# Fitting a nanobody to the helices of FliS

The site considered here, on the bacterial flagellar secretion chaperone FliS, poses a problem of mixed chemistry. Its helices expose aromatic and aliphatic side chains right beside charged ones, so a binder must cover greasy surface while leaving nearby polar groups with partners or water.

Target sequence: MDQRRHAERTYHSVRVKTASGPRVILMFYEGGLKAAGLAKRKIIEGNIREAYKYRGKLLCVLSGLLSSLTVEAGHKEVNSFLFLYSYMSKLAREAQIDKQDHASFDEIMRILTELRSSWQRMLVDNGIV

Starting nanobody: QVQLVEYGGGSVQAGGYLRLSCVASGSTISSYLVGWYRQAPGKERELVASILGSGSAPYADSVKGRFTISRDNAKNTVYLQMNSLKPEDTAVYYCAAVRLASPFADYWGQGTQVTVSS

Predicted structure:
């Protein structure tokens, strides 16, 4: 493999990892929406065990968002997004799943929908997607 | 660029109420996460409530049920209605706006003093 082709592959690998940071955030928003929607659906169906499973998946996504935001910011100071992600995590943890109350997941879905829409518009506007 | 100015601070007896306004200029704030923060002497700044363009509004536990954040997009203004005020609510209150797509850039008002006497 010649040097030019190796350099191009190396550049694309690094650029993809660097450029995929914003795409990773979008994937987290979309994954969170899917998990919250499934948790809500299972609550409505009365399938409490599966609702807890999807709450678990949602909590994992929110943990990823918290970690990803901290890494991107380079700071651990007070941040409105840190508060917002932590708030969603609290809503998910305290959700009254055993009482078939899906209101926490409705609120999480409203927040993630707005975040996803804004983030997706930014990616489109900057030619990333 | 967004410029923010807070209004409505003052002194009030415990159990009273105040309404703070955060008036934005330079850009519409509908695409921003707008929050009210407070800082008491010797304490860390804390988020009190925030509101998204959709109207979703997370609150800190210490104010939930007593404070209500709302927005009026026609006036480019965000409000904080503070009911059942307590001495521990005494602080400088700041309005801040953060772009939903750029979490590193935030805009802050100068702050307004709220003092709650027992």
């Amino acid at each position: 493999m010649d040097q030019r082709r190796h350099a191009e592959r190396t550049y694309h690998s690094v650029r993809v990892k660097t450029a995929s940071g914003p795409r990773v955030i979008l994937m987290f928003y979309e994954g969170g929406l899917k998990a919250a929607g499934l948790a809500k659906r299972k609550i409505i169906e009365g399938n409490i065990r599966e609702a807890y499973k999807y709450r678990g998946k949602l909590l994992c996504v929110l943990s990823g968002l918290l970690s990803s935001l901290t890494v991107e910011a380079g700071h651990k100071e007070v941040n409105s997004f840190l508060f917002l992600y932590s708030y969603m995590s609290k809503l998910a943890r305290e959700a009254q799943i055993d009482k078939q109350d899906h209101a926490s997941f409705d609120e999480i879905m409203r927040i993630l929908t707005e975040l996803r829409s804004s983030w997706q518009r930014m990616l489109v506007d900057n030619g990333i997607v | 660029q967004v410029q923010l100015v807070e209004y409505g601070g003052g002194s009030v007896q415990a159990g009273g109420y105040l309404r703070l306004s955060c008036v934005a200029s330079g850009s519409t704030i509908s695409s921003y996460l707008v929050g009210w923060y407070r800082q008491a002497p010797g304490k860390e700044r804390e988020l009190v409530a925030s509101i998204l363009g959709s109207g979703s509004a997370p609150y800190a536990d210490s104010v939930k049920g007593r404070f209500t954040i709302s927005r009026d997009n026609a006036k480019n203004t965000v409000y904080l209605q503070m009911n059942s005020l307590k001495p521990e609510d005494t602080a400088v209150y700041y309005c801040a706006a953060v772009r939903l797509a750029s979490p590193f850039a935030d805009y802050w008002g100068q702050g307004t003093q709220v003092t709650v006497s027992s």

Numbering is sequential along each chain and follows no antibody scheme. All structures and effects on binding come from computational prediction, not measurement.

At the start, the binder's CDR1 and nearby framework meet the target around Ser80 and Phe83, CDR2 spans from Tyr87 to Glu114, and CDR3 reaches Phe81, Ser118 and Met122. Each round edits the best design so far and is compared with it. Edited residues always belong to the binder.

## 1. Pro58Arg

Pro58, in CDR2, rests against the target's Phe83, Leu84 and Tyr87. With arginine here, predicted binding deteriorates sharply. No reliable pose emerges, but a long, charged side chain is plausibly hard to fit against this largely nonpolar patch. The starting design stays.

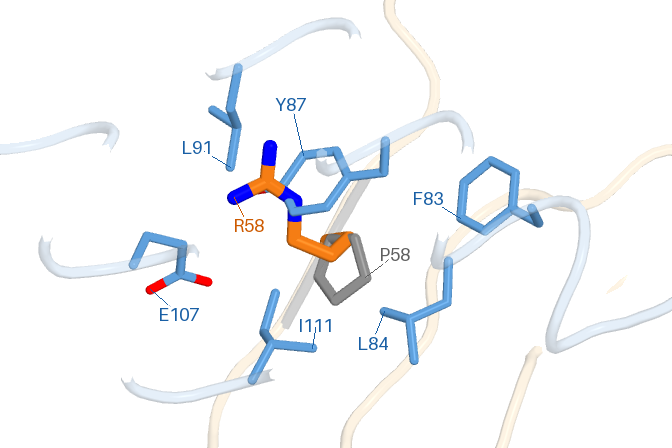
Pro58Arg overlaid on the earlier pose near Phe83, Leu84 and Tyr87, with the old side chain gray, the new one orange and target residues blue. The close-ups each come from a single predicted structure, whose polar contacts are dashed; some don't hold up in repeat predictions, and the text doesn't count them.

## 2. Pro58Phe

The same proline, lying against the target's Phe83, Leu84 and Tyr87, now becomes aromatic. Pro58Phe renders the binder less potent in the prediction. The ring keeps Tyr87 and reaches the target's Glu107 and Ile111, but leaves Phe83 and Leu84. The binder shifts, gaining contacts elsewhere while its Leu33 loses Ser80 and its Leu100 loses Glu114. Bulk seems to be a problem even without charge, and Pro58 remains.

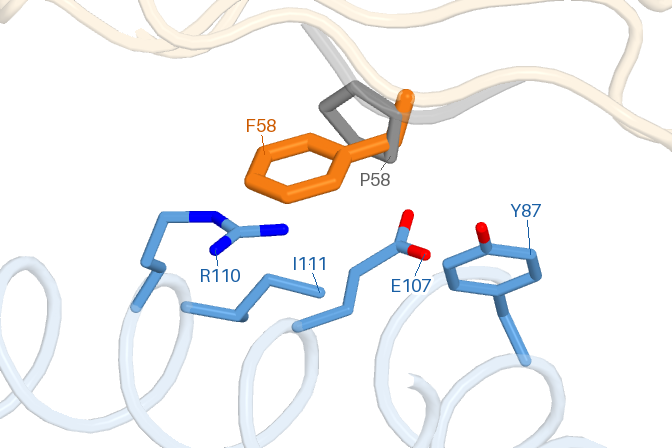
Pro58Phe near Tyr87, Glu107 and Ile111, with the old binder overlaid on the new pose.

## 3. Tyr59Asn

Tyr59 of CDR2 only grazes the target's Phe83 and Tyr87. Modelled binding by the Tyr59Asn variant trails far behind the best design so far. Asparagine still brushes Tyr87, and the pose moves. Such faint contacts do not explain the loss; perhaps tyrosine supports the binder's own structure. It is retained.

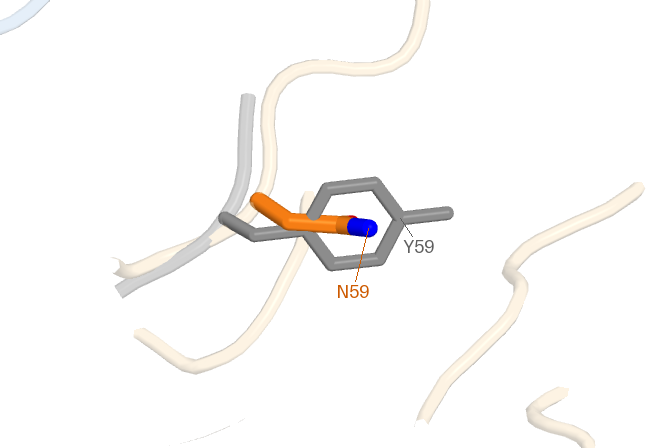
Tyr59Asn, with no target residue close enough to be drawn.

## 4. Ser54Leu and Leu100Phe

Ser54 in CDR2 hydrogen-bonds to the target's Glu114 through both backbone and side chain. Leu100 in CDR3 touches the target's Phe81, Glu114 and Ser118. With both edits, computed binding deteriorates greatly.

Leu54 keeps the backbone bond and leans on Glu114, to which the binder's Ser56 now bonds too. Phe100 contacts Phe81, Leu115, Ser118, Trp119 and Met122, and the pose shifts. Broader contact evidently need not mean a better fit. Neither edit can be blamed separately, and the pair is dropped.

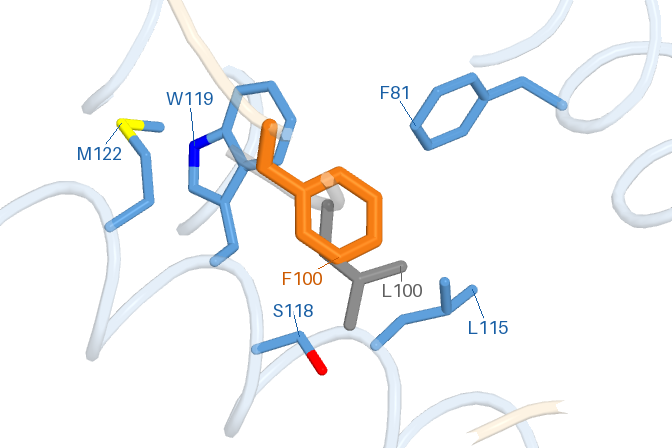
Leu100Phe near Phe81, Leu115 and Trp119, with the old binder overlaid on the new pose.

## 5. Ser56Phe and Val98Ile

Ser56 in CDR2 lightly brushes the target's Glu107, Arg110 and Ile111, while Val98 in CDR3 sits against its Ser80. Together the edits render the binder far less potent by prediction, and its placement becomes uncertain. Both add bulk, so either might crowd the interface. Neither is kept.

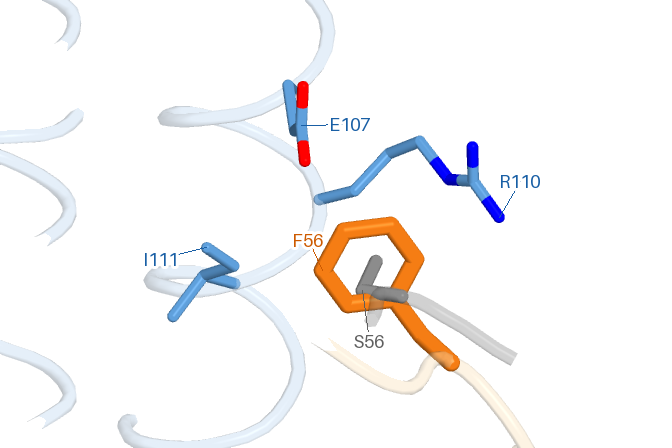
Ser56Phe beside the target's Glu107, Arg110 and Ile111.

## 6. Pro58Ala and Asp106Glu

Pro58 contacts the target's Phe83, Leu84 and Tyr87, whereas Asp106 in CDR3 has no stable partner on the target. Predicted binding by this variant surpasses that of the best design so far.

Ala58 keeps Phe83 and Tyr87, and Glu106 just reaches Ser80. As the binder resettles, its Ala60 meets Phe83, Asp61 rests against Lys90 and Phe104 meets Phe81, although Leu100 loses Glu114. A small residue at 58 may let the framework sit closer, consistent with rounds 1 and 2, but the credit belongs to the pair. Both are carried forward.

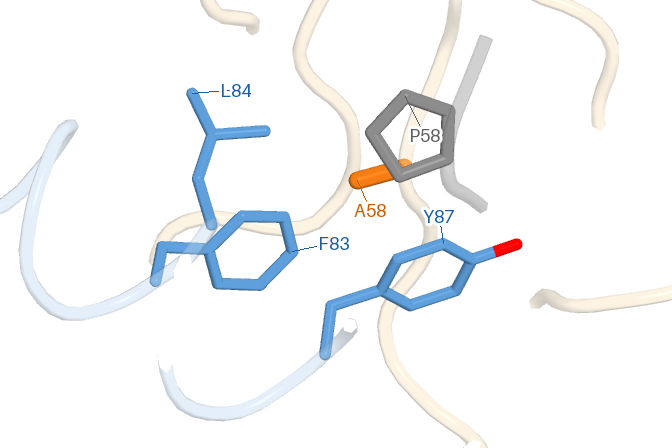
Pro58Ala beside the target's Phe83, Leu84 and Tyr87.

## 7. Leu52His

Leu52 of CDR2 lies against the target's Leu84, Ile111 and Glu114. With histidine in its place, modelled binding deteriorates severely, and no dependable pose is found. A flat, polar ring probably suits these aliphatic neighbours poorly. Leucine stays.

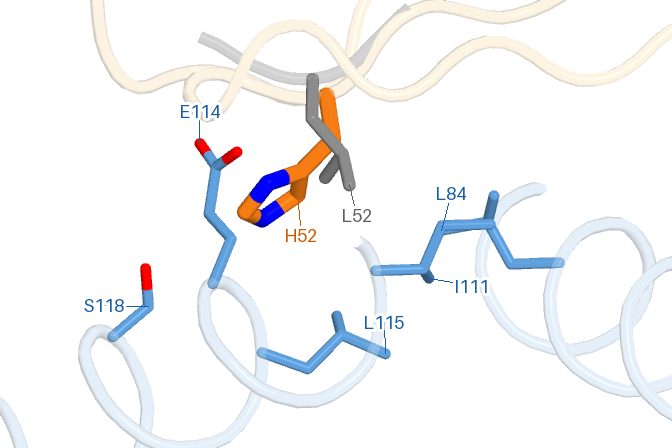
Leu52His overlaid on the earlier pose near Leu84, Ile111 and Glu114.

## 8. Ser50Asn

Ser50, at the base of CDR2, touches the target's Phe83. Ser50Asn renders the binder more potent in the prediction. Asparagine keeps that contact and extends to Leu84, suggesting that it fills space serine leaves empty while remaining uncharged. The edit joins the best design so far.

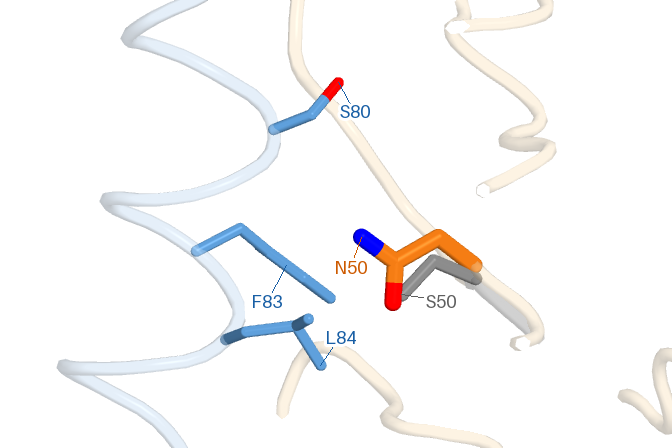
Ser50Asn beside the target's Ser80, Phe83 and Leu84.

## 9. Asn50Asp

The new Asn50 sits against the target's Phe83 and Leu84. Computed binding by the Asn50Asp variant falls far short of the best design so far, with no trustworthy pose. The two side chains are nearly the same shape, so the likely cause is chemical: aspartate lacks the amide's hydrogen-bond donor and brings a charge that is costly to bury. Asn50 stays.

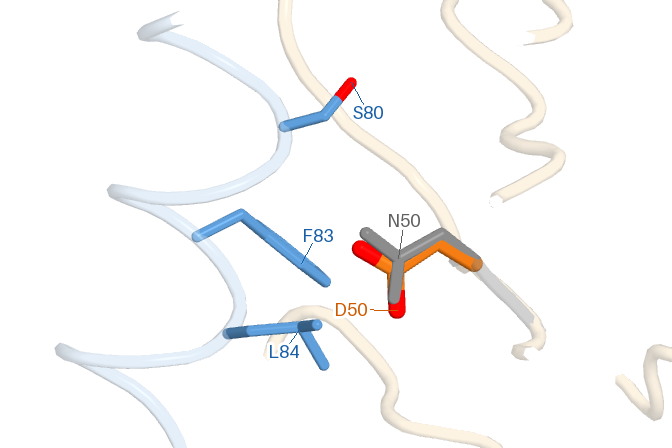
Asn50Asp overlaid on the earlier pose near Ser80, Phe83 and Leu84.

## 10. Leu33Ser and Tyr59Ile

Leu33 in CDR1 covers the target's Ser80 and Leu84, and Tyr59 skims its Phe83 and Tyr87. With both replaced, predicted binding deteriorates steeply and the complex has no well-defined arrangement. Serine would remove nonpolar cover from Leu84, but replacing Tyr59 was also costly in round 3, so either edit could be responsible. Both are discarded.

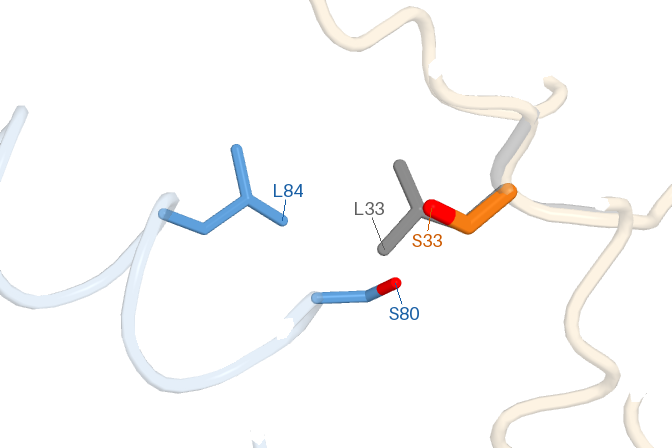
Leu33Ser overlaid on the earlier pose near Ser80 and Leu84.

## 11. Leu52Ile

In the best design so far, Leu52 contacts the target's Ile111 and Glu114. Leu52Ile renders the binder less potent in the model. Isoleucine keeps both and adds Leu115, and the binder's Ser56 meets Ile111, but Asn50 loses Leu84. Branching nearer the backbone may disturb the neighbouring fit. Taken with histidine, this suggests that shape matters here alongside hydrophobicity, and leucine is kept.

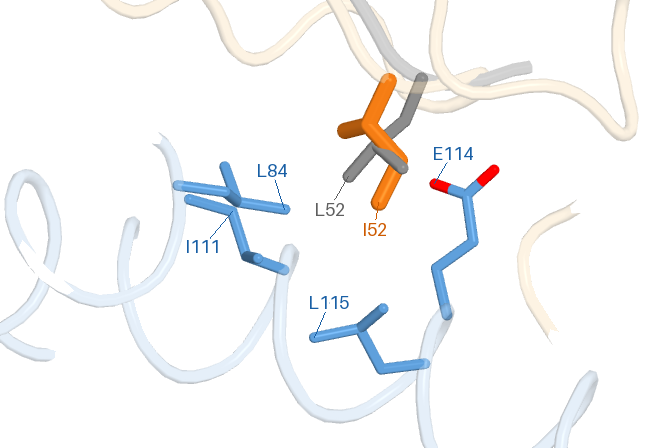
Leu52Ile among the target's Leu84, Ile111, Glu114 and Leu115.

## 12. Arg99Lys

Arg99 of CDR3 makes only glancing contact with the target's Phe81. Predicted binding by the Arg99Lys variant resembles that of the best design so far. Lysine grazes the same residue and preserves the charge, so the interface probably changes little. The edit is not adopted.

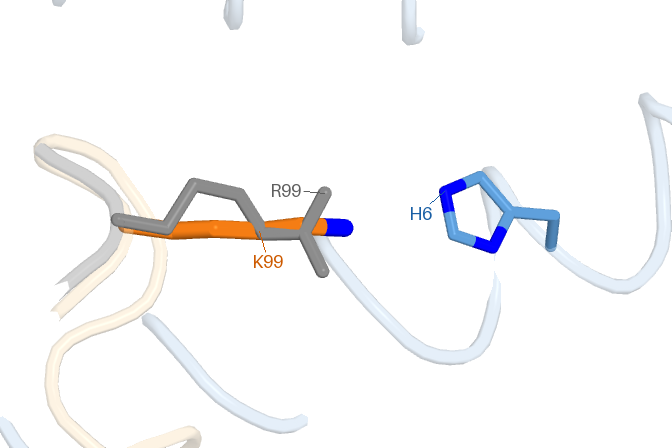
Arg99Lys near the target's His6.

## 13. Leu33Val

Leu33, against the target's Ser80 and Leu84, is now edited alone. With valine, computed binding deteriorates sharply. The shorter side chain loses Leu84 and hardly reaches Ser80. The pose shifts, and although the binder's Ser102 gains a hydrogen bond to Asn126, Asn50 loses Leu84, Leu100 loses Ser118 and Phe104 loses Phe81. Leucine's reach appears to help seat the whole binder, so it stays.

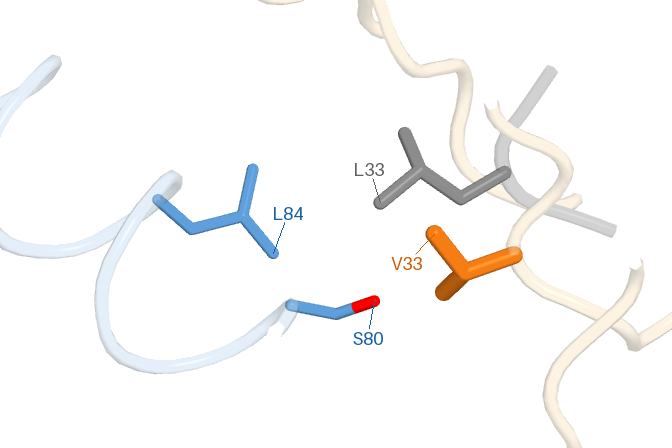
Leu33Val beside the target's Ser80 and Leu84.

## 14. Gly53Ser and Phe104Tyr

Gly53 in CDR2 makes a backbone hydrogen bond to the target's Glu114, and Phe104 in CDR3 touches its Glu77, Phe81 and Trp119. The two edits render the binder less potent by prediction.

Ser53 adds a side-chain bond to Glu114, but Tyr104 retains only Phe81, and the binder's Ser102 loses Met122. Lost packing may outweigh the added bond, though the edits cannot be judged separately. Neither is carried forward.

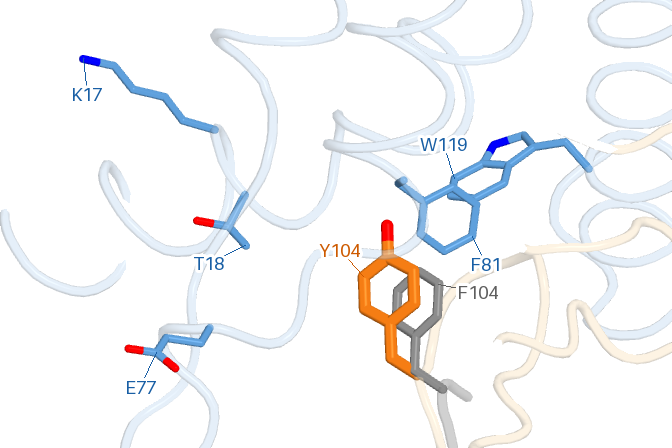
Phe104Tyr near the target's Glu77, Phe81 and Trp119.

## 15. Ser54Leu

Ser54, whose backbone and hydroxyl both bond to the target's Glu114, is this time the only residue changed. Modelled binding by the Ser54Leu variant surpasses that of the best design so far.

Leucine preserves the backbone bond and lies against Glu114. The binder's Leu52 gains Leu115, and Ser56 gains Ile111 and a backbone bond to Glu114, while Ser102 loses Met122. Glutamate has a nonpolar stem as well as a charged tip, and the loop seems able to use both. The edit is kept; the loss in round 4 presumably depended on its partner edit or the earlier background.

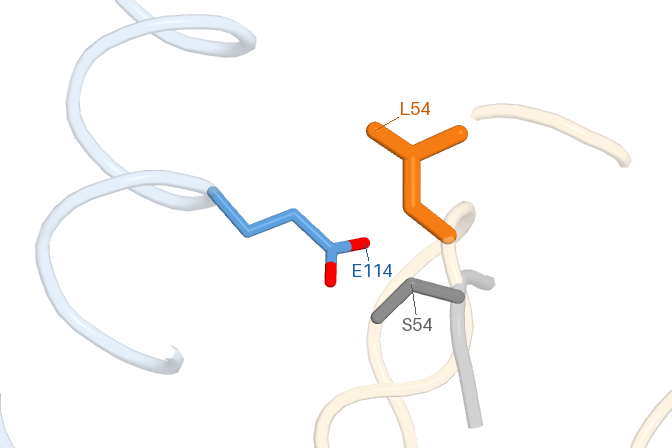
Ser54Leu beside the target's Glu114.

## 16. Arg99Lys and Leu100Phe

Arg99 now has no lasting target contact, and Leu100 touches only the target's Phe81. With both edits, predicted binding improves.

Lys99 stays clear of the target, while Phe100 contacts Phe81 and Ser118. The binder's Ser56 also settles against Glu114, and Phe104 reaches Val14. Since Arg99Lys alone changed little in round 12, the larger ring is the likelier contributor, though it is not tested alone. Leu54 and Phe100 fared badly together in round 4, so the intervening edits may have altered how they fit. Both new edits are kept.

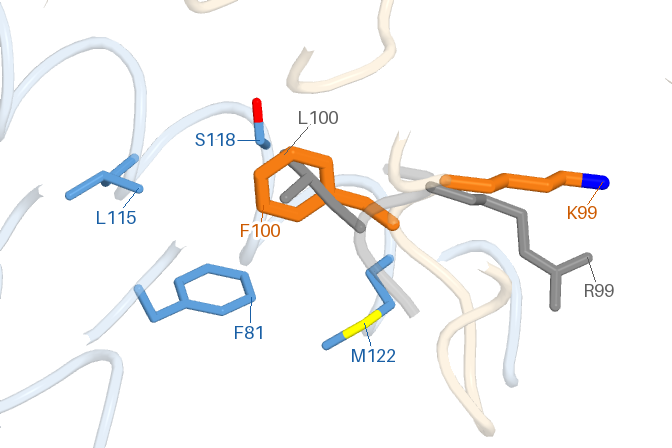
Leu100Phe and Arg99Lys, with the target's Phe81, Leu115, Ser118 and Met122.

## 17. Ala58Phe and Phe100Trp

Ala58 rests against the target's Phe83 and Tyr87, and Phe100 against its Phe81 and Ser118. Enlarging both renders the binder far less potent in the prediction, leaving no credible pose. Crowding is a reasonable guess. Phenylalanine at 58 was already unfavorable in round 2, so tryptophan's own effect is unknown. Both edits are rejected.

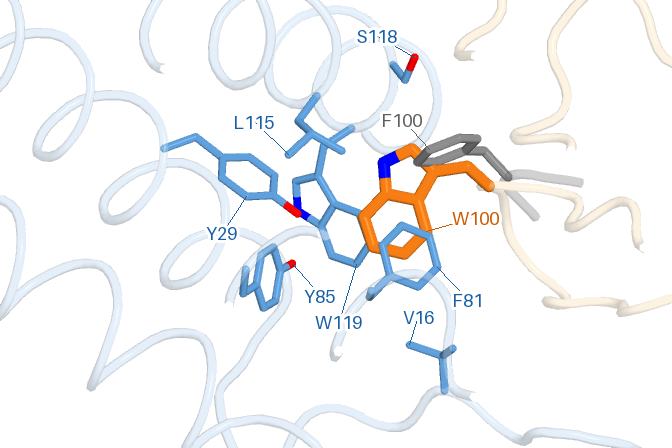
Phe100Trp near the target's Phe81, Tyr85, Leu115 and Trp119.

## What this target wants from a binder

The best design overall comes from round 16 and carries Ser50Asn, Ser54Leu, Pro58Ala, Arg99Lys, Leu100Phe and Asp106Glu. Its predicted binding is far better than the starting design's, and its interface is modelled with confidence.

Final nanobody: QVQLVEYGGGSVQAGGYLRLSCVASGSTISSYLVGWYRQAPGKERELVANILGLGSAAYADSVKGRFTISRDNAKNTVYLQMNSLKPEDTAVYYCAAVKFASPFAEYWGQGTQVTVSS

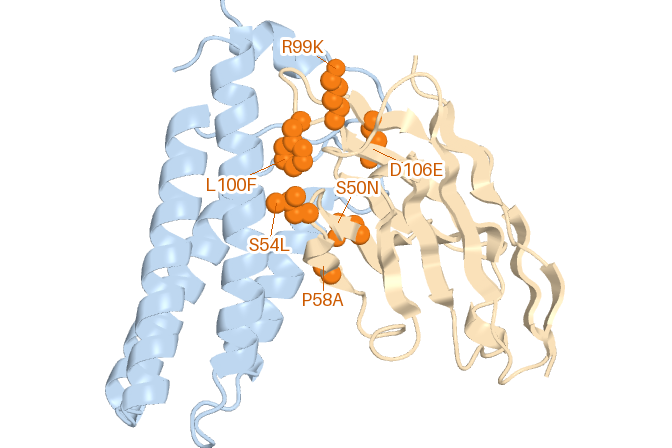
The final complex, with the target pale blue, the binder pale orange and side chains that differ from the start as orange spheres.

Around the target's Ser80, Phe83 and Leu84, the predictions favor closely fitted, uncharged side chains: leucine at binder positions 33 and 52, and asparagine at 50, which in the final model also hydrogen-bonds to the backbone of Ser80. Against Phe83 and Tyr87, the best design has a small alanine at 58. The framework contributes too, with Tyr37 bonding to Ser80, Leu47 touching Phe83 and Asp61 forming a salt bridge with Lys90.

At the target's Glu114, the favored arrangement is backbone hydrogen bonding from binder residues 53 to 56, with leucine at 54 lying alongside. Around the target's Phe81, it is phenylalanine at 100 and 104, reaching Ser118 and Trp119 respectively, although the benefit at 100 appears to depend on the rest of the design.

The predictions argue against large residues at 58, aspartate at 50, histidine or isoleucine at 52, shortening Leu33, and replacing Tyr59 despite its faint contacts. Throughout, they favor added contacts that leave the rest of the interface well seated.